Side-chain substitutions in a nanobody against a transthyretin-like protein

A surface built largely from beta strands, with acidic, basic and nonpolar side chains close together, poses a mixed chemical problem: a binder has to cover the nonpolar groups without burying the neighbouring charges unpaired. The target here, a transthyretin/hydroxyisourate hydrolase domain-containing protein from Actinomycetes, presents such a surface to a 113-residue nanobody.

The target sequence is: MKLSIHITDSAFGVAAADVDVLLRCHVDGGWKDLVRGRTGADGTLAVWSGAPLESGVYQLVCDLDGYYAILGTVPLHPRAIVEFRVSDPVADLHLPLVVSSHSCLSYRGVS

The starting nanobody is: QVQLQESGGGLVQPGGSLRLSCAASGTKVYMSTMGWYRQAPGKERELVASIRADDTKKYAESVEGRFTISRDNVKNTLYLQMNSLKPEDTAMYYCRDELEESWGQGTQVTVSS

Structure prediction before any mutation:
């Protein structure tokens, strides 16, 4: 299975590079960290690849404070948190995220 | 790369207090599960306290009620407040990012009269 994210900054019309991203899974009333990464120059990160991802509820946590601090602004959302369900452990999932200093939009993309 | 720098250790009398700090770079302390571990001479490292990204905290039974883990997201620093210190708390203390496998040099805590 492949889980990927593509972050774009709609305020400047560019890819959101160097955004820290954490994948975590819901367990026992809390969250267990699985893996982290950082978006590349094209705003893309292959968050999870190769192994099956067990069925369950997951979150992608994207550090917008860190990203916008470099740009000299304070975002309304310090982090963008996308909670999503994995139903098929082997099916690919692509999650675009469009951000600005005042907005976040997430949806399922076409891989 | 992730770098963690422990500080704030020292010599203290029984019943005293210390606050340990862990300055982080290459990671954000609020983006992952962070923990404090300790190792006494001749013993294995043991988890003392952890804090998840959602602020869920766990403590070893031996320190519960006496130690408090916290973080400062602006300073990117993890803390361990240690109150009512006992001689058995004497150890080298390390901070750790759960997703990282490497350890820093630690900070020594010595509790003696």

All structures and effects on binding described here are computed predictions, not laboratory measurements. Numbering is sequential along each chain and follows no antibody scheme. Each step makes one substitution in the best design so far.

The first step, A53->V, alters a CDR2 alanine that only grazes target R24. The prediction is a better binder, and the valine is carried forward. It lightly touches target L22, R24, V61 and R79, while binder R52 loosens its contact with target W31. The larger nonpolar group plausibly covers a little more of the patch formed by target L22 and V61.

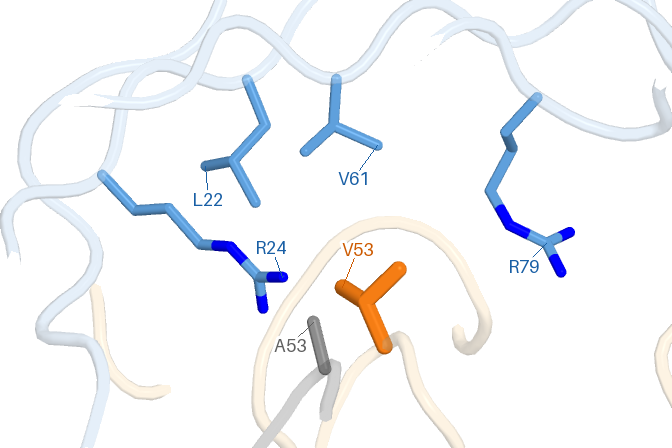
A53->V near target L22, R24, V61 and R79, with the old side chain gray, the new one orange and target residues blue. Each close-up shows one of several predicted models, with close polar atoms joined by dashes; the text goes by what most predictions agree on, which may be fewer bonds.

L99->H replaces a CDR3 leucine that lies against target D33, L34, V35 and R36. According to the structural model, it greatly decreases binding. The variant has no reliable placement on the target, perhaps because a flat, polar ring fits this stretch of strand less well than an aliphatic group.

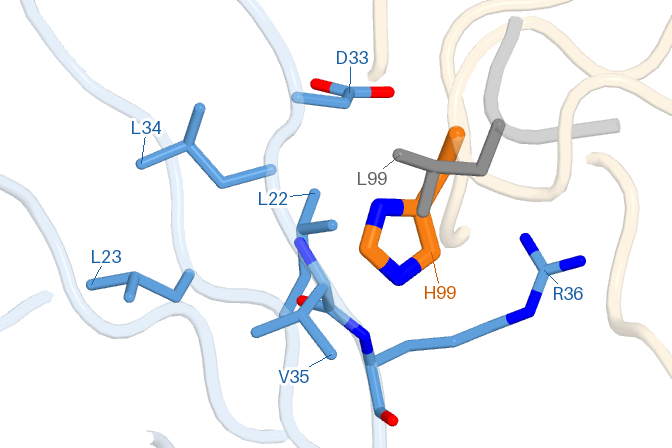
L99->H, overlaid on the earlier pose, near target D33, L34, V35 and R36.

K28->S changes a CDR1 lysine that rests on target D20 and forms salt bridges with both it and target D63. The substitution is expected to weaken binding severely. No dependable complex emerges, and a short, neutral serine presumably cannot stand in for a positive charge shared between two carboxylates.

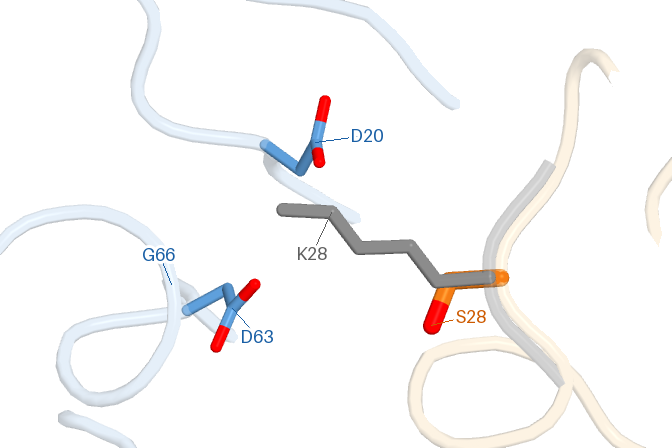
K28->S, overlaid on the earlier pose, near target D20, D63 and G66.

K28->Y puts an aromatic ring in place of the same lysine at target D20 and D63. As a variant of the best design so far, it is predicted to be a much weaker binder, of uncertain orientation. Tyrosine has length and a hydrogen-bond donor, so these alone seem insufficient.

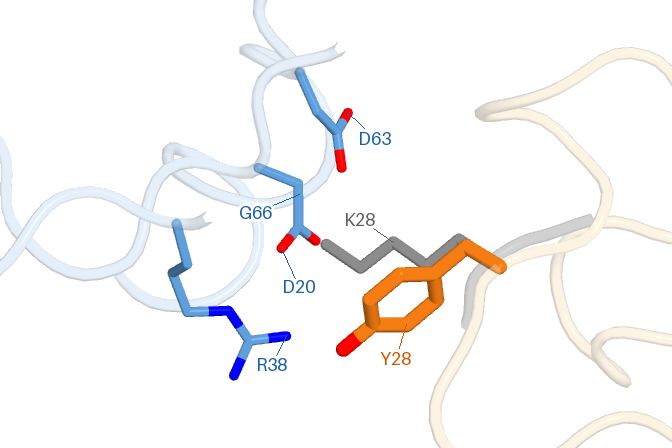
K28->Y, overlaid on the earlier pose, near target D20, R38, D63 and G66.

E98->H exchanges a CDR3 glutamate that sits close to another negative charge, target D33. The computed verdict is a far worse binder, with no well-defined bound arrangement. Relieving a repulsion would ordinarily help, so the contacts do not explain this result.

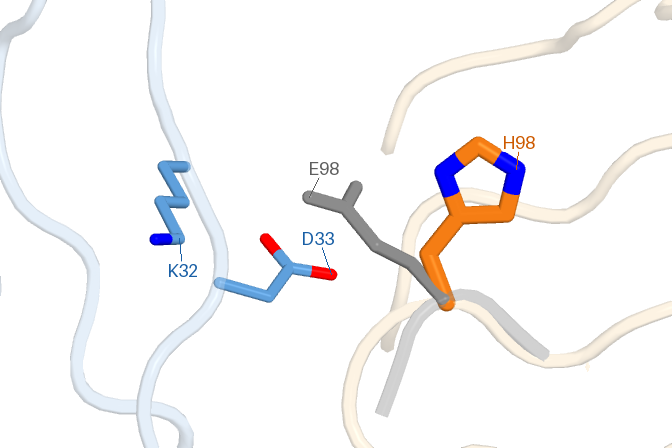
E98->H, overlaid on the earlier pose, near target K32 and D33.

T33->M replaces a CDR1 threonine that has both a backbone and a side-chain hydrogen bond to target D33. In the model, binding falls sharply and the nanobody cannot be positioned with confidence. Methionine lacks the hydroxyl, but that alone does not establish the cause.

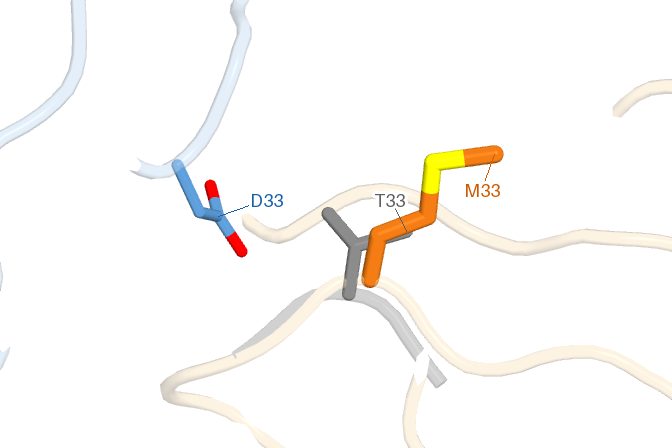
Binder T33->M beside target D33.

E98->N places a neutral amide where the glutamate approaches target D33. This is expected to weaken binding greatly, and no trustworthy interface results. With two different replacements faring alike, the glutamate may serve the nanobody's own loop conformation or charge balance in a way its target contacts do not reveal.

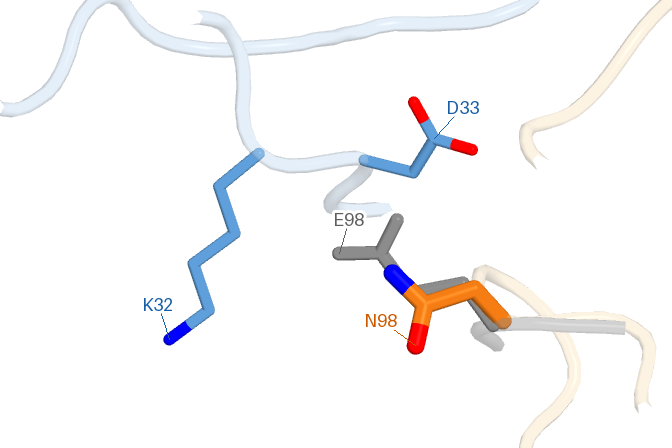
E98->N, overlaid on the earlier pose, near target K32 and D33.

K28->R swaps the lysine bridging target D20 and D63 for arginine. Relative to the best design so far, the variant is a much weaker binder in the prediction, and its placement is unresolved. Positive charge is apparently not enough: the compact ammonium group of lysine may fit between the aspartates where a broad guanidinium cannot.

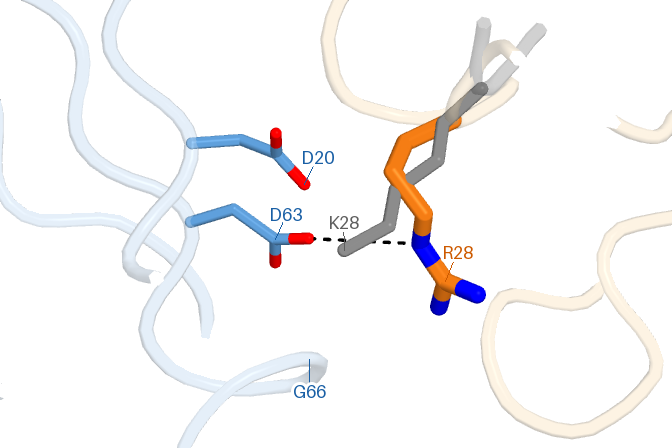
K28->R beside target D20, D63 and G66.

L99->R introduces a charge where the leucine lines target residues D33 to R36. The forecast is a far worse binder, without a credible docking geometry. Arginine would probably be costly to strip of water here, and it could also repel target R36.

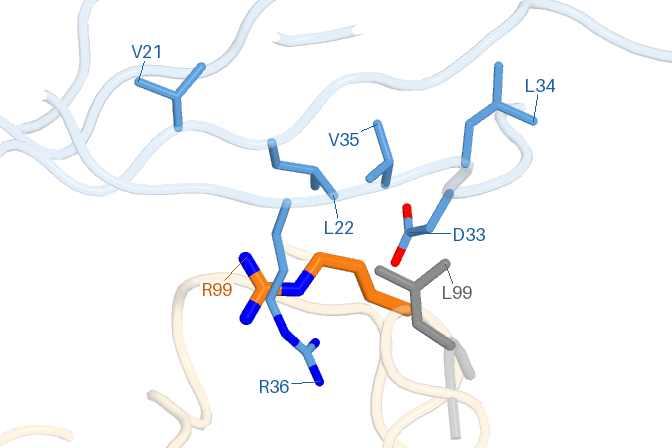
L99->R, overlaid on the earlier pose, near target D33, L34, V35 and R36.

R52->T shortens a CDR2 arginine that now only brushes target G30 and W31. According to the structural model, it increases binding, and it joins V53 in the best design so far. The threonine makes no persistent target contact, but binder D54 gains a salt bridge with target R24. The benefit therefore looks indirect, as though removing the arginine frees the nearby aspartate to pair across the interface.

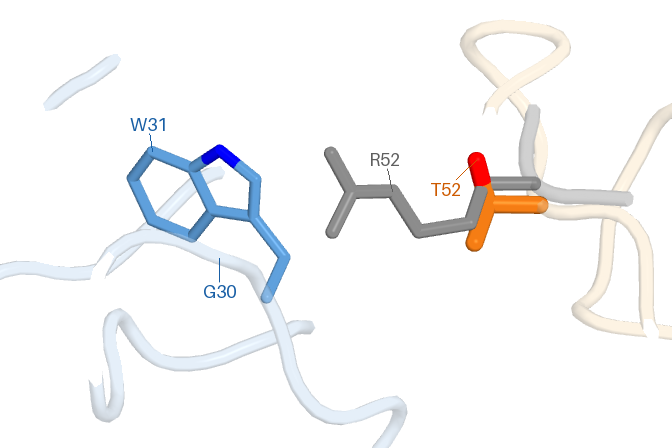
R52->T beside target G30 and W31.

On this new background, L99->F replaces the leucine along target D33 to R36 with a larger hydrophobic residue. Binding is expected to weaken markedly, and the model finds no convincing complex. Since phenylalanine is also nonpolar, size or shape seems to matter here.

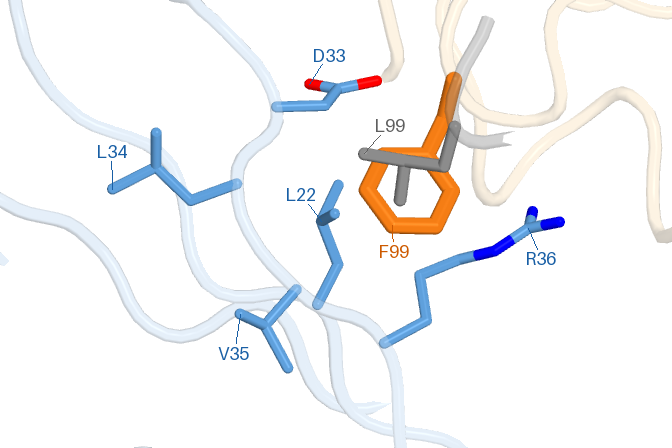
L99->F beside target L22, D33, L34, V35 and R36.

T33->K substitutes lysine for the binder threonine hydrogen-bonded to target D33. The variant is predicted to bind about as well as the best design so far and is not retained. The backbone hydrogen bond survives, the side-chain bond goes without a salt bridge replacing it, and binder S32 gains a hydrogen bond to target R36. The hydroxyl thus appears dispensable on this background, which leaves the earlier methionine result unexplained.

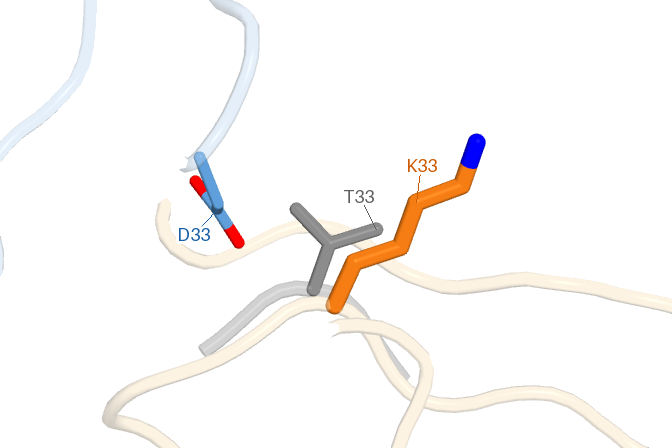
Binder T33->K beside target D33.

E100->D trims a methylene from the CDR3 glutamate that forms a salt bridge with target R36. The computed change is roughly neutral, and the glutamate stays. The aspartate only just reaches the arginine, suggesting that this bridge adds little, perhaps because binder D97 also pairs with target R36.

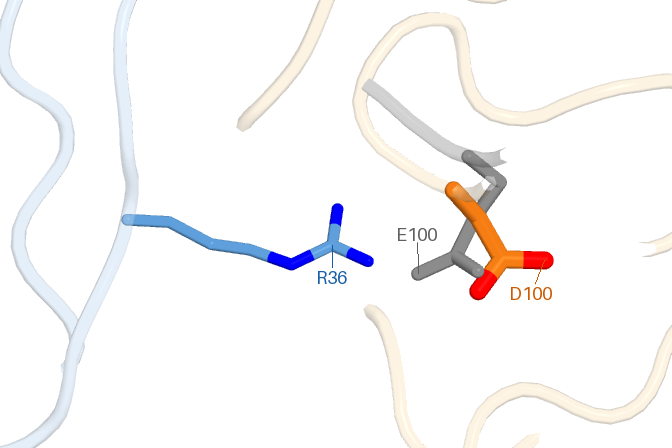
E100->D beside target R36.

K28->F sets a nonpolar ring in place of the lysine paired with target D20 and D63. The structural model indicates a large decrease in binding and gives no secure orientation. Phenylalanine offers the carboxylates no partner, and all the replacements together point to a need for both the charge and the shape of lysine.

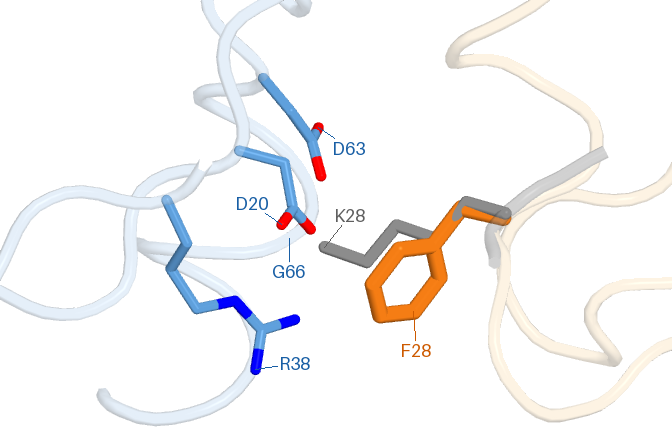
K28->F beside target D20, R38, D63 and G66.

V53->R changes the valine in light contact with target L22, R24, V61 and R79. It is expected to weaken binding substantially, and the bound geometry becomes uncertain. A likely reason is that a long cation is unwelcome on a nonpolar patch flanked by target arginines.

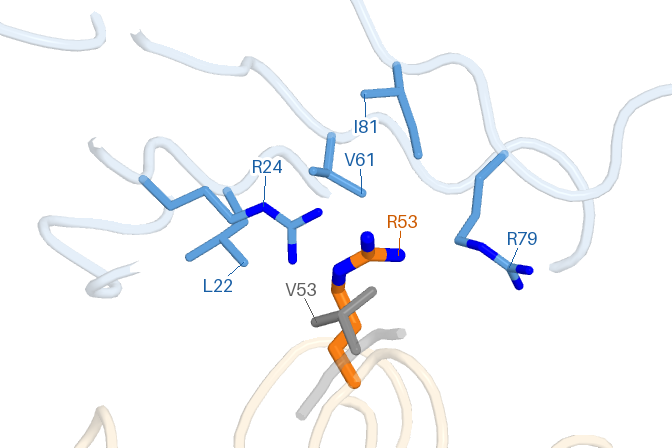
V53->R beside target L22, R24, V61, R79 and I81.

S32->G removes a CDR1 side chain at a position that skims target L22, D33 and R36. Compared with the best design so far, the variant is predicted to be a stronger binder, and it is carried forward with T52 and V53. Glycine keeps the same light contacts, while binder M31 gains a backbone hydrogen bond to target R36. Binder K28 no longer rests on target D20, although its salt bridges remain. The conformational freedom of glycine may let the loop settle into a better hydrogen-bonding position.

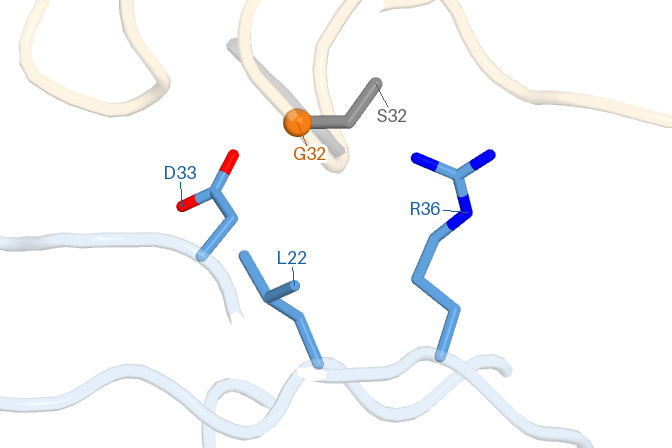
S32->G beside target L22, D33 and R36.

L99->F is now made in the glycine-containing design, where the leucine still lies along target D33 to R36. The prediction is a far worse binder. The ring sits against target L34, V35 and R36 but loses D33, and binder E100 loses its salt bridge to target R36, although binder K28 regains its packing against target D20. Because E100->D gives up that bridge at no evident cost, poor accommodation of the ring is the likelier cause.

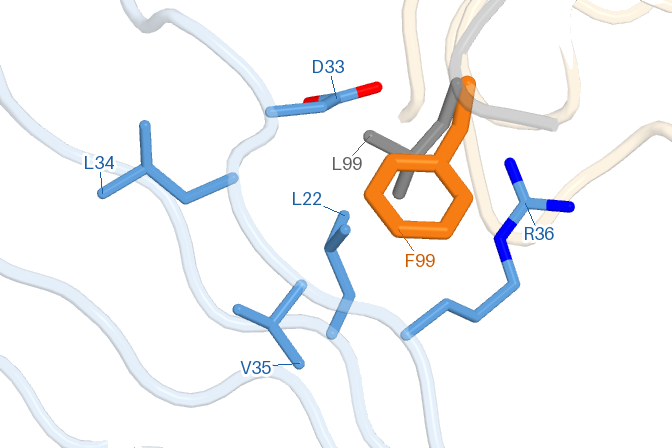
L99->F with target L22, D33, L34, V35 and R36.

M31->F replaces a CDR1 methionine that nestles against target D20, V21, V61 and D63 and has a backbone hydrogen bond to target R36. According to the model, binding is essentially unaffected, so methionine is kept. The ring preserves these contacts and extends its packing to target L22, R36 and C62, and binder V53 closes onto target L22. However, binder T27 loses a hydrogen bond to target R36 and binder E98 approaches the like-charged target D33, so gains and losses may cancel.

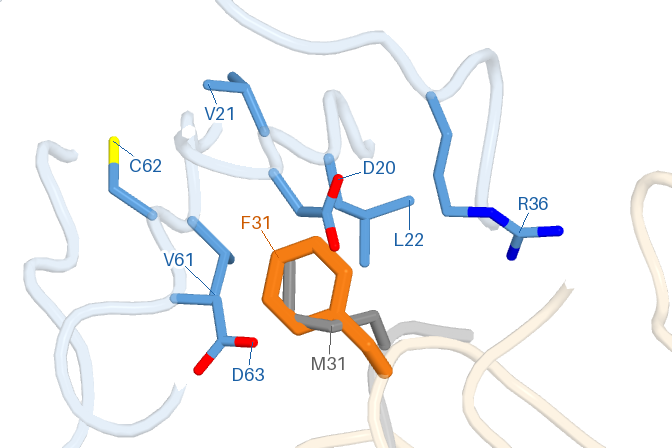
M31->F beside target D20, V21, L22, R36, V61, C62 and D63.

L99->I exchanges the leucine on target D33 to R36 for its isomer. It is expected to leave binding about as it is, and it is not adopted. Isoleucine covers the same residues, although binder M31 loses its backbone bond to target R36 and binder E98 nears target D33. An aliphatic side chain of this size seems to be what the position requires.

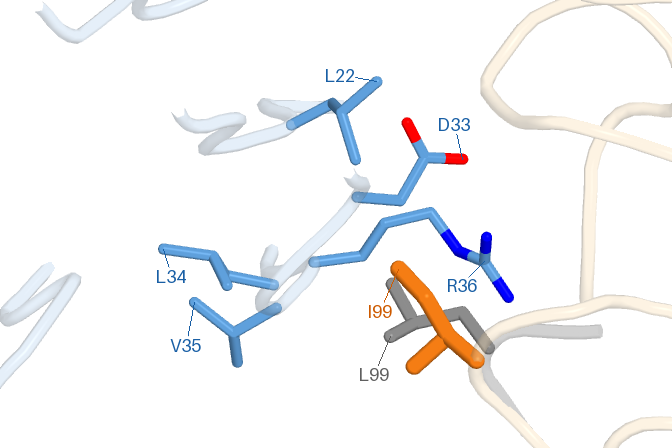
L99->I beside target L22, D33, L34, V35 and R36.

The best design overall is S32->G/R52->T/A53->V, which has a confidently modelled interface and is predicted to bind far better than the starting nanobody.

Its sequence is: QVQLQESGGGLVQPGGSLRLSCAASGTKVYMGTMGWYRQAPGKERELVASITVDDTKKYAESVEGRFTISRDNVKNTLYLQMNSLKPEDTAMYYCRDELEESWGQGTQVTVSS

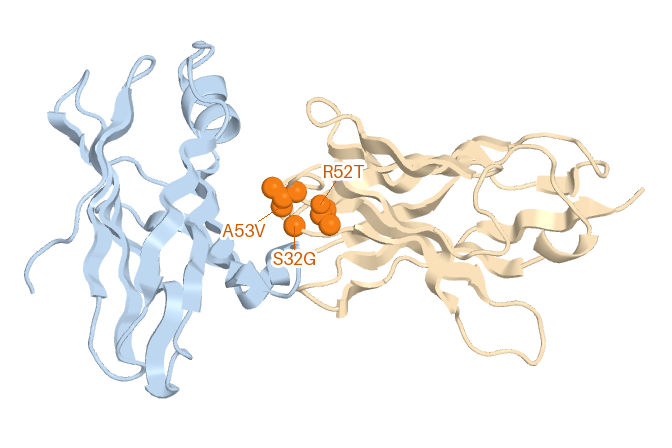
The whole final complex, with the target pale blue, the binder pale orange and the side chains that differ from the start as orange spheres.

The predictions favor a binder whose interface is carried by CDR1 and CDR3, with lysine at 28 bridging target D20 and D63, leucine or isoleucine at 99 along target D33 to R36, and methionine or phenylalanine at 31 over target V21 and V61. Binder position 33, as threonine or lysine, makes a backbone hydrogen bond to target D33, and either acidic residue serves at 100. Binder T27 and D97 engage target R36, and binder Y30 engages target D63, though these positions are untested. Around this core, the predictions prefer modest residues: glycine at 32, valine at 53, and threonine at 52, with binder D54 pairing with target R24. They disfavor serine, arginine or aromatic residues at 28, rings or arginine at 99, methionine at 33, arginine at 53, and histidine or asparagine in place of binder E98.